The target is a GYD domain-containing protein from Nitrosopumilus sp.

Target sequence: MVKFIVSIQPTVANGNSMIRDLKAVRNLEKEFKKFNAEAIYFYEFNGNKTFDIVMDIPKGSSMPEIVDPMFKKFKARITFQSVSTMDDLKKEIAKKEKKRESRSS

Starting nanobody, numbered sequentially along the chain: QVQLVESGGGLVQAGGSLRLSCAASGFTFGIEWMAWYRQAPGKEREWVAAINSESGITRYADSVKGRFTISRDNAKNTVYLQMNSLKPEDTAVYYCNVIEKLSSNRWENYWGQGTQVTVSA

The two are predicted to dock like this:
Amino acid sequence: MVKFIVSIQPTVANGNSMIRDLKAVRNLEKEFKKFNAEAIYFYEFNGNKTFDIVMDIPKGSSMPEIVDPMFKKFKARITFQSVSTMDDLKKEIAKKEKKRESRSS
Amino acid sequence: QVQLVESGGGLVQAGGSLRLSCAASGFTFGIEWMAWYRQAPGKEREWVAAINSESGITRYADSVKGRFTISRDNAKNTVYLQMNSLKPEDTAVYYCNVIEKLSSNRWENYWGQGTQVTVSA
């Protein structure tokens, strides 16, 4: 699994519609949970409603496979950013150290 | 500003062929993926085909495999969709989608305006 921060920014009109009442917000949360979102943050940027979700995507997934479920559900500008946890970073550094040790031996 | 211009849609009889084009311009970084989606009236938007701009690797939805071919011209930043053996079920607005790689770990997407494809029985 690779961890992503996915930023979903609909148009002003669509964004306002997505959060117009509590029922709409609950339905939206249900849609985000289908992506196995571990965290969901809402904010406004220059009048655009914006949702950042933190989710895991299967390793080896191609970009179309990652984006298709989002594009099916949302008419939005979407930015994807892969991230590492501190545990992930430690594992990667340990692999690099083991590889150097193997070559020098 | 990123701009995607689609063309090549139209009316065709079942069994016929069409070729769609999408010309991309205004990118600051590199295009990683180019894709086609379609949306029939009353239906959700669905993915059709995608091509990696660097490797040329192609992917197709099962419903179009063997009938549609995606290709690209890197010099023109243009993606094509050759649609053969068209069926009435292929009737939809076809959208171009481009994924720009902004950095080693960041991507953004862009959509075209759509071009109508109508397949008559």

All structures and effects on binding here are computed predictions, not measurements.

The first variant combines Arg59Tyr in CDR2 with Trp107Val in CDR3, and it ranks worse than the start. Originally, Arg59 hydrogen-bonds to target Ser62 and forms a salt bridge with Glu65, while Trp107 lies against target Phe4, Met63 and Phe80. Valine is probably too small to cover that hydrophobic patch, but the variant cannot be placed reliably, and either edit could be responsible.

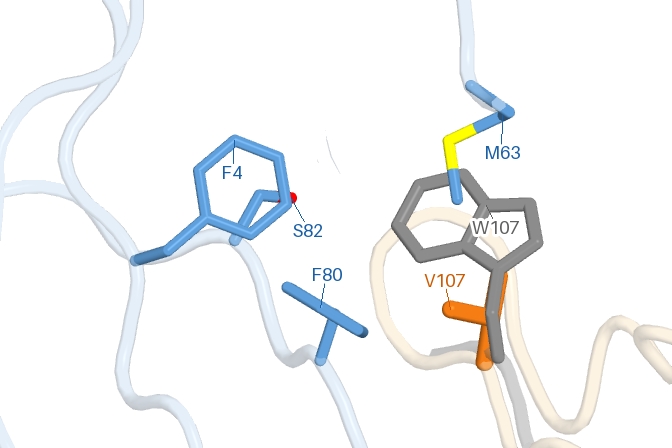
Trp107Val, with the old side chain gray, the new one orange, and target Phe4, Met63, Phe80 and Ser82 blue. These views use one predicted model apiece and draw its polar contacts as dashes; the discussion ignores those that don't recur across predictions.

Ile99Gly, in CDR3, is predicted to be very damaging. Ile99 rests on Met63 and Val67 in a target helix. The new binding geometry is uncertain, but glycine has no side chain and would presumably leave a gap there.

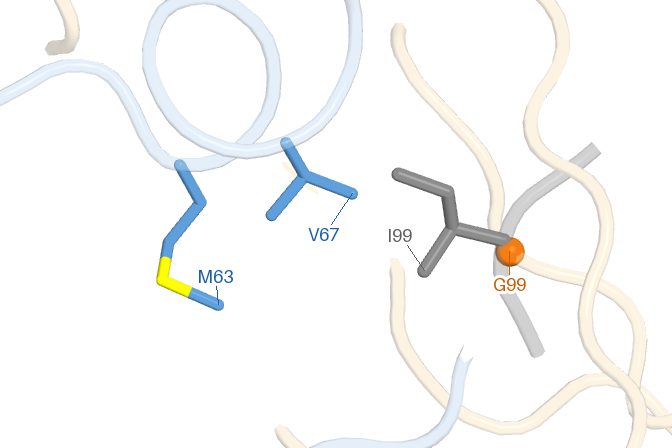
Ile99Gly beside target Met63 and Val67.

With Trp107Phe alone, predicted binding is weaker. No dependable arrangement of the complex emerges, though the result suggests that a single aromatic ring cannot replace tryptophan's broad indole over target Phe4, Met63 and Phe80.

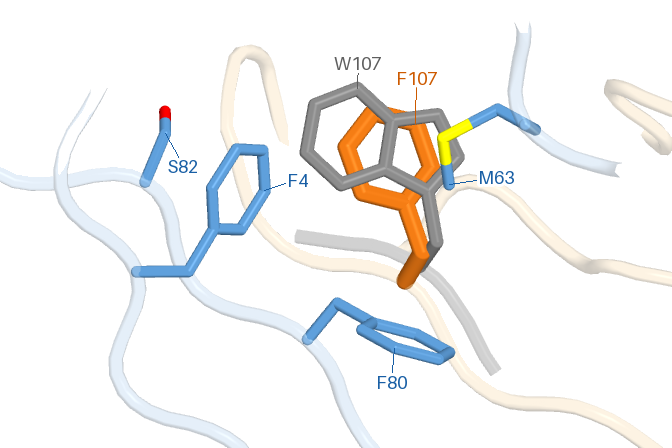
Trp107Phe with target Phe4, Met63, Phe80 and Ser82.

The CDR3 pair Asn97Asp and Asn109Val ranks better and replaces the start as the best design so far. Position 97 keeps touching target Phe71. Asn109 met that ring too and hydrogen-bonded to the backbone of target Ile78. Valine instead nestles among target Val67, Ile78 and Phe80, bonding backbone to backbone with Ile78. A nonpolar side chain plausibly suits these surroundings, although neither edit is tested alone.

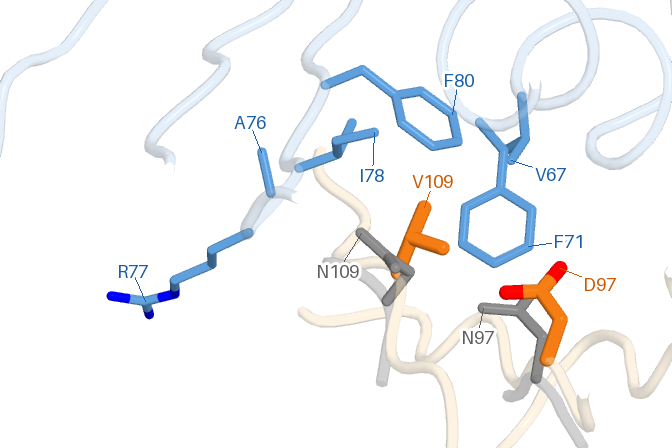
Asn109Val and Asn97Asp near target Val67, Phe71, Ile78 and Phe80.

Adding Ala50Tyr in CDR2 and Val109Leu is predicted to improve binding, and both are carried forward. Alanine reached only target Pro64, whereas tyrosine also meets Glu65 and hydrogen-bonds to Ser62. Leucine keeps the backbone bond and trades target Phe80 for Phe71. Framework Arg45 also engages target Asp68 and Lys72, so the gain may have several sources.

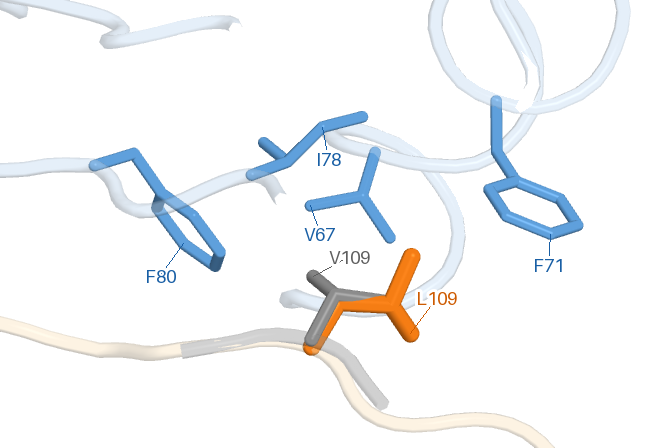
Val109Leu among target Val67, Phe71, Ile78 and Phe80.

Trp107Ile ranks far worse than the best design so far. Its contacts cannot be read with confidence, but hydrophobicity alone seems insufficient for the patch around target Phe80.

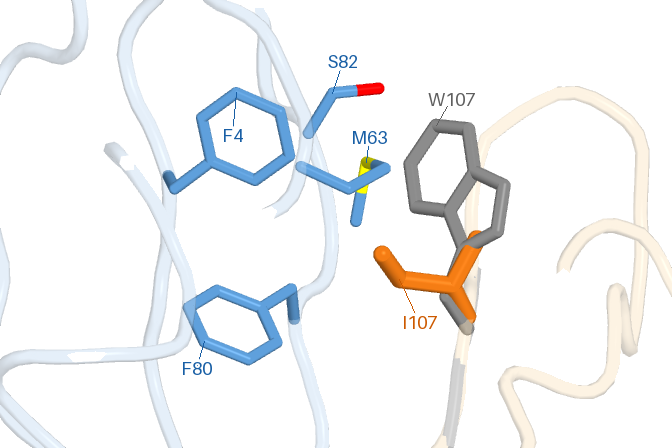
Trp107Ile with target Phe4, Met63, Phe80 and Ser82.

Together, Trp107Tyr and Leu109Ile are predicted to impair binding. Isoleucine retains leucine's partners, while tyrosine keeps target Met63 and Phe80 but loses Phe4. That again points to the indole's reach, although binder Arg45 also loses its salt bridge to target Asp68, and the edits' effects cannot be separated.

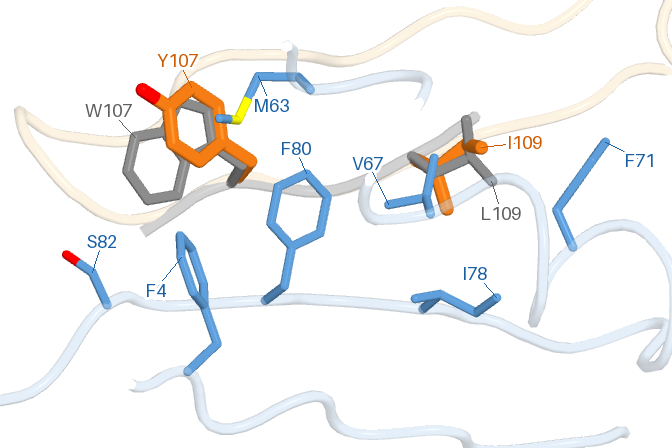
Trp107Tyr and Leu109Ile with target Phe4, Met63, Val67, Phe71, Ile78 and Phe80.

A variant with Trp33Tyr in CDR1 and Ile99Phe ranks worse. The smaller ring at 33 gives up target Ser62, and the larger residue at 99 gives up target Pro64. Binder Arg45 also lets go of target Asp68 and Lys72. Both edits broadly preserve the chemistry, so shape may be the difficulty.

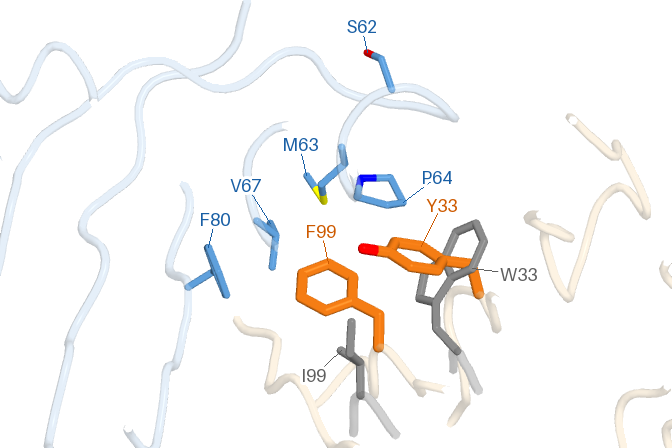
Ile99Phe and Trp33Tyr near target Ser62, Met63, Pro64 and Phe80.

Arg59Met is predicted to be advantageous and joins the best design so far. By this stage the arginine only grazes target Glu65, whereas methionine settles against Pro64. A nonpolar contact probably serves better than an underused charge. In the framework, Tyr37 gains a hydrogen bond to target Asp68 and Glu44 a salt bridge to target Lys73, though binder Trp33 and Arg45 shed contacts.

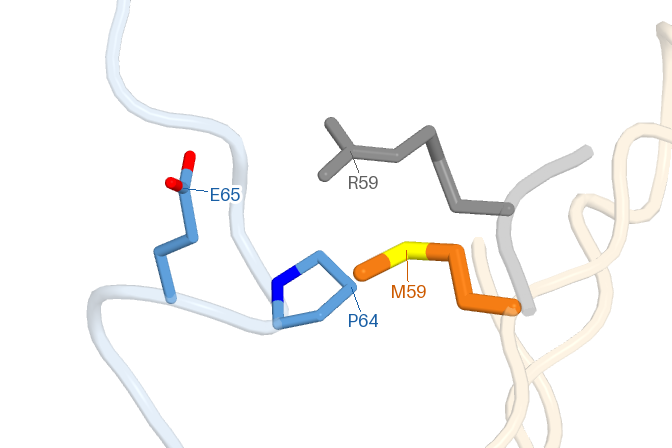
Arg59Met beside target Pro64 and Glu65.

Predicted binding is much weaker with Asn105Gly in CDR3. Backbone pairing with target Ser82 survives and a bond to Gln81 appears, but the side-chain hydrogen bond to Ser82 is gone. Binder Tyr37, Glu44 and Met59 also lose contacts. Glycine's flexibility may loosen the loop where it follows the target strand.

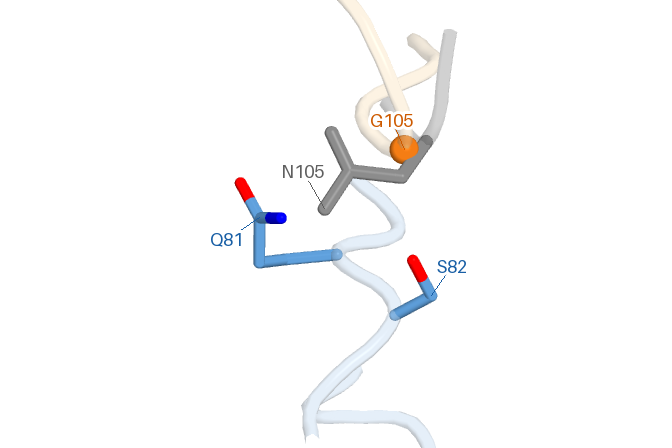
Asn105Gly beside target Gln81 and Ser82.

Asp97Trp with Ile99Glu is predicted to be very harmful. Position 97 shifts from target Phe71 to Met63 and Val67, while position 99 keeps only Met63. Burying a carboxylate on this hydrophobic surface is probably costly, and the bulky tryptophan may add crowding.

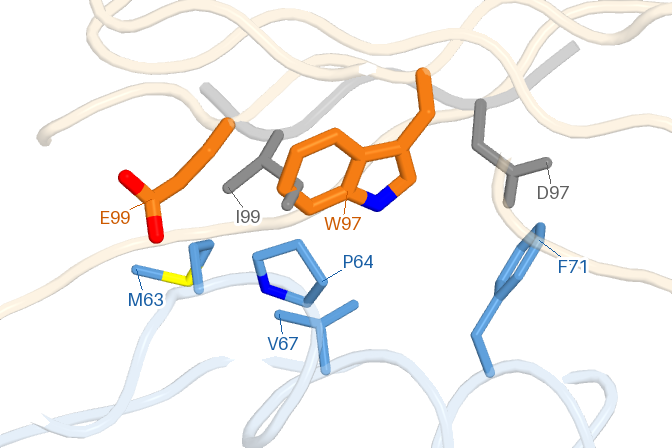
Ile99Glu and Asp97Trp with target Met63, Pro64, Val67 and Phe71.

Combining Glu32Gly in CDR1 with Tyr50Arg ranks far worse. Glu32 had only a marginal contact with target Met63 to lose. Arg50 stays on target Pro64 and adds a salt bridge to Asp68, but binder Glu44 loses its bridge to target Lys73, and binder Met59 leaves Pro64. These exchanges do not clearly explain so large a drop.

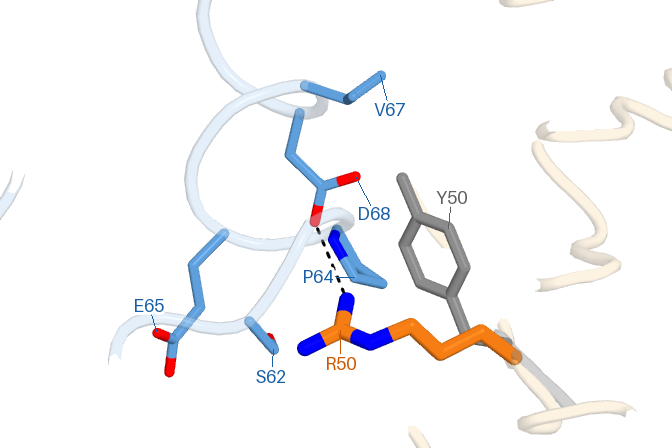
Tyr50Arg near target Ser62, Pro64, Glu65 and Asp68.

Asn105Arg and Glu108Val, both in CDR3, are predicted to be helpful and are kept. Arginine preserves asparagine's bonds to target Ser82 and adds hydrogen bonds to Gln81 and Ser84, while binder Arg106 also bonds to Gln81. Valine gives up a salt bridge to target Arg77 and only skims the strand. The wider hydrogen-bond network may outweigh that loss, but the credit belongs to the pair.

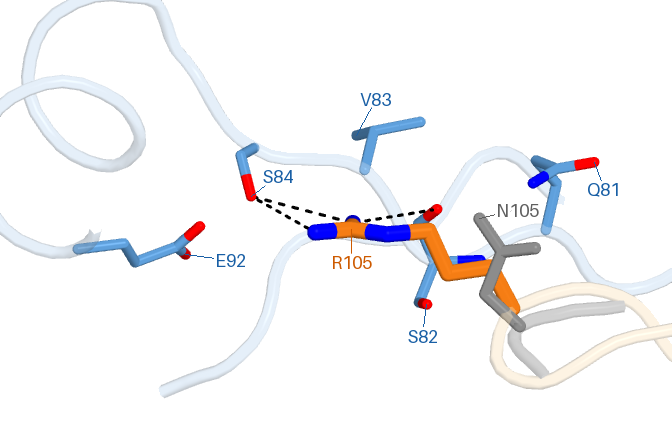
Asn105Arg with target Gln81, Ser82, Val83 and Ser84.

Thr28Pro in CDR1 and Ser53Thr in CDR2 are predicted to be tolerated, ranking about the same, and are not adopted. Neither position holds a lasting contact with the target before or after.

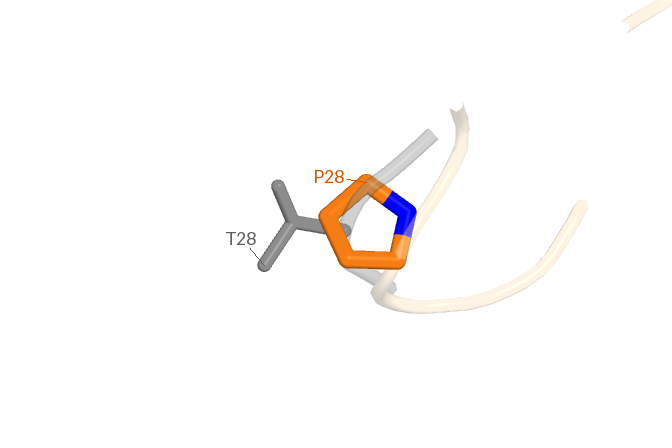
Thr28Pro, with no target residue close enough to draw.

Pairing Trp107Ile with Tyr110Asp in CDR3 makes predicted binding far weaker. Tyr110 had no stable partner on the target, and the variant's placement is unreliable. Since Trp107Ile fared similarly alone, losing the indole is the likely main cause.

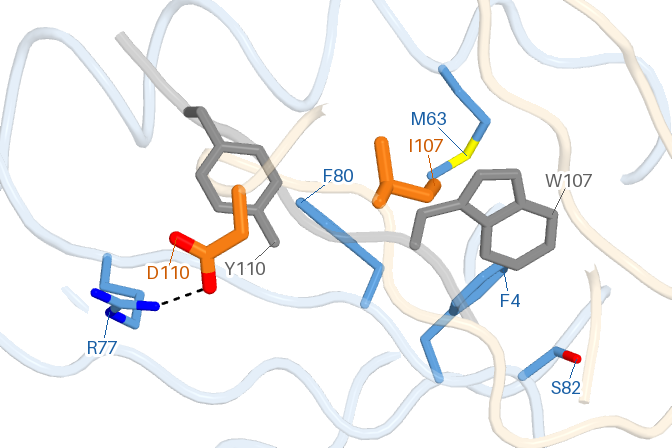
Trp107Ile and Tyr110Asp with target Phe4, Met63, Arg77 and Phe80.

On its own, Thr28Pro is predicted to be harmless but no improvement, so the best design so far stands. Neither threonine nor proline steadily engages the target here.

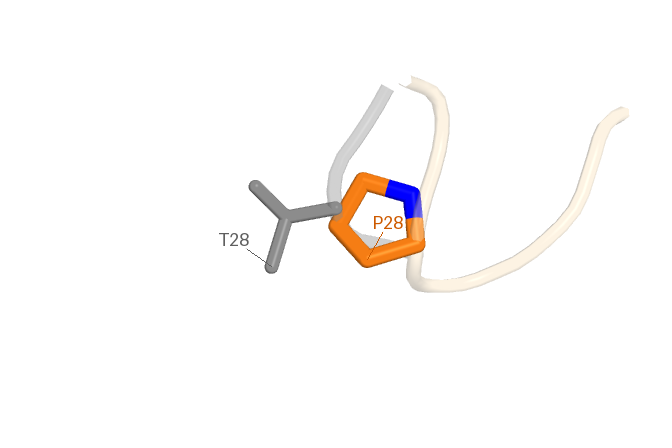
Thr28Pro, with no target residue within drawing range.

The variant carrying Tyr50Ile and Arg105Thr ranks far worse. Isoleucine still touches target Pro64, but binder Met59 loses that contact and framework Trp47 parts from target Asp68. Threonine keeps the backbone pairing and bonds to target Gln81, yet lacks arginine's side-chain bonds to Ser82 and Ser84. Shorter reach at either position could matter.

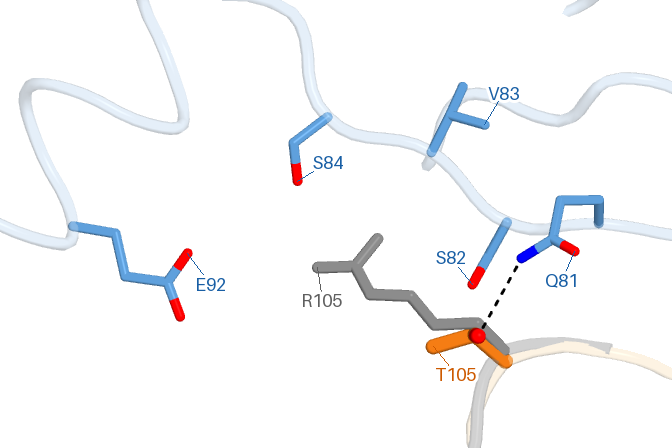
Arg105Thr with target Gln81, Ser82, Val83 and Ser84.

Asp97Ala plus Ile99Glu is predicted to impair binding severely. Alanine no longer reaches target Phe71, and glutamate leaves target Met63 and Val67, merely brushing Phe80. Framework Tyr37 and Arg45 lose hydrogen bonds as well. Both variants containing Glu99 fare badly, which suggests that charge is unwelcome there, though neither isolates it.

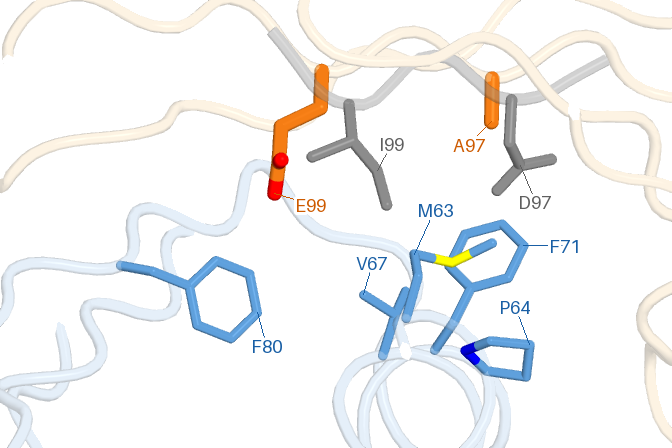
Ile99Glu and Asp97Ala near target Met63, Val67, Phe71 and Phe80.

The best design overall carries Ala50Tyr, Arg59Met, Asn97Asp, Asn105Arg, Glu108Val and Asn109Leu. It ranks far better than the start, and its interface is predicted with confidence.

Final sequence: QVQLVESGGGLVQAGGSLRLSCAASGFTFGIEWMAWYRQAPGKEREWVAYINSESGITMYADSVKGRFTISRDNAKNTVYLQMNSLKPEDTAVYYCDVIEKLSSRRWVLYWGQGTQVTVSA

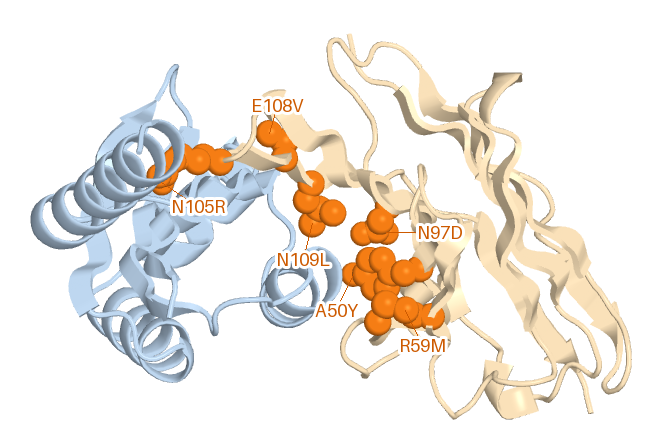
The final complex, with the target pale blue, the binder pale orange, and side chains that differ from the start as orange spheres.

Against this target, the predictions favor a CDR3 that pairs its backbone with target Ile78, Phe80 and Ser82 while covering the neighboring hydrophobic surface. On the binder, that means tryptophan at 107 over target Phe4, Met63 and Phe80, isoleucine at 99 against target Met63 and Val67, and an aliphatic residue such as leucine at 109. Position 105 appears to need a polar side chain that can hydrogen-bond to the backbone of target Ser82, with arginine also reaching Ser84.

Around this core, the predictions favor binder Tyr50 and Met59 on target Pro64, while binder Tyr37, Arg45, Asp97 and Trp111 surround target Phe71. They argue against smaller side chains at 107, glycine at 99 or 105, and probably a negative charge at 99. Salt bridges are a poor guide here, since a variant can gain one and rank worse or lose one and rank better. Close hydrophobic fit and hydrogen bonding along the strand seem to matter more.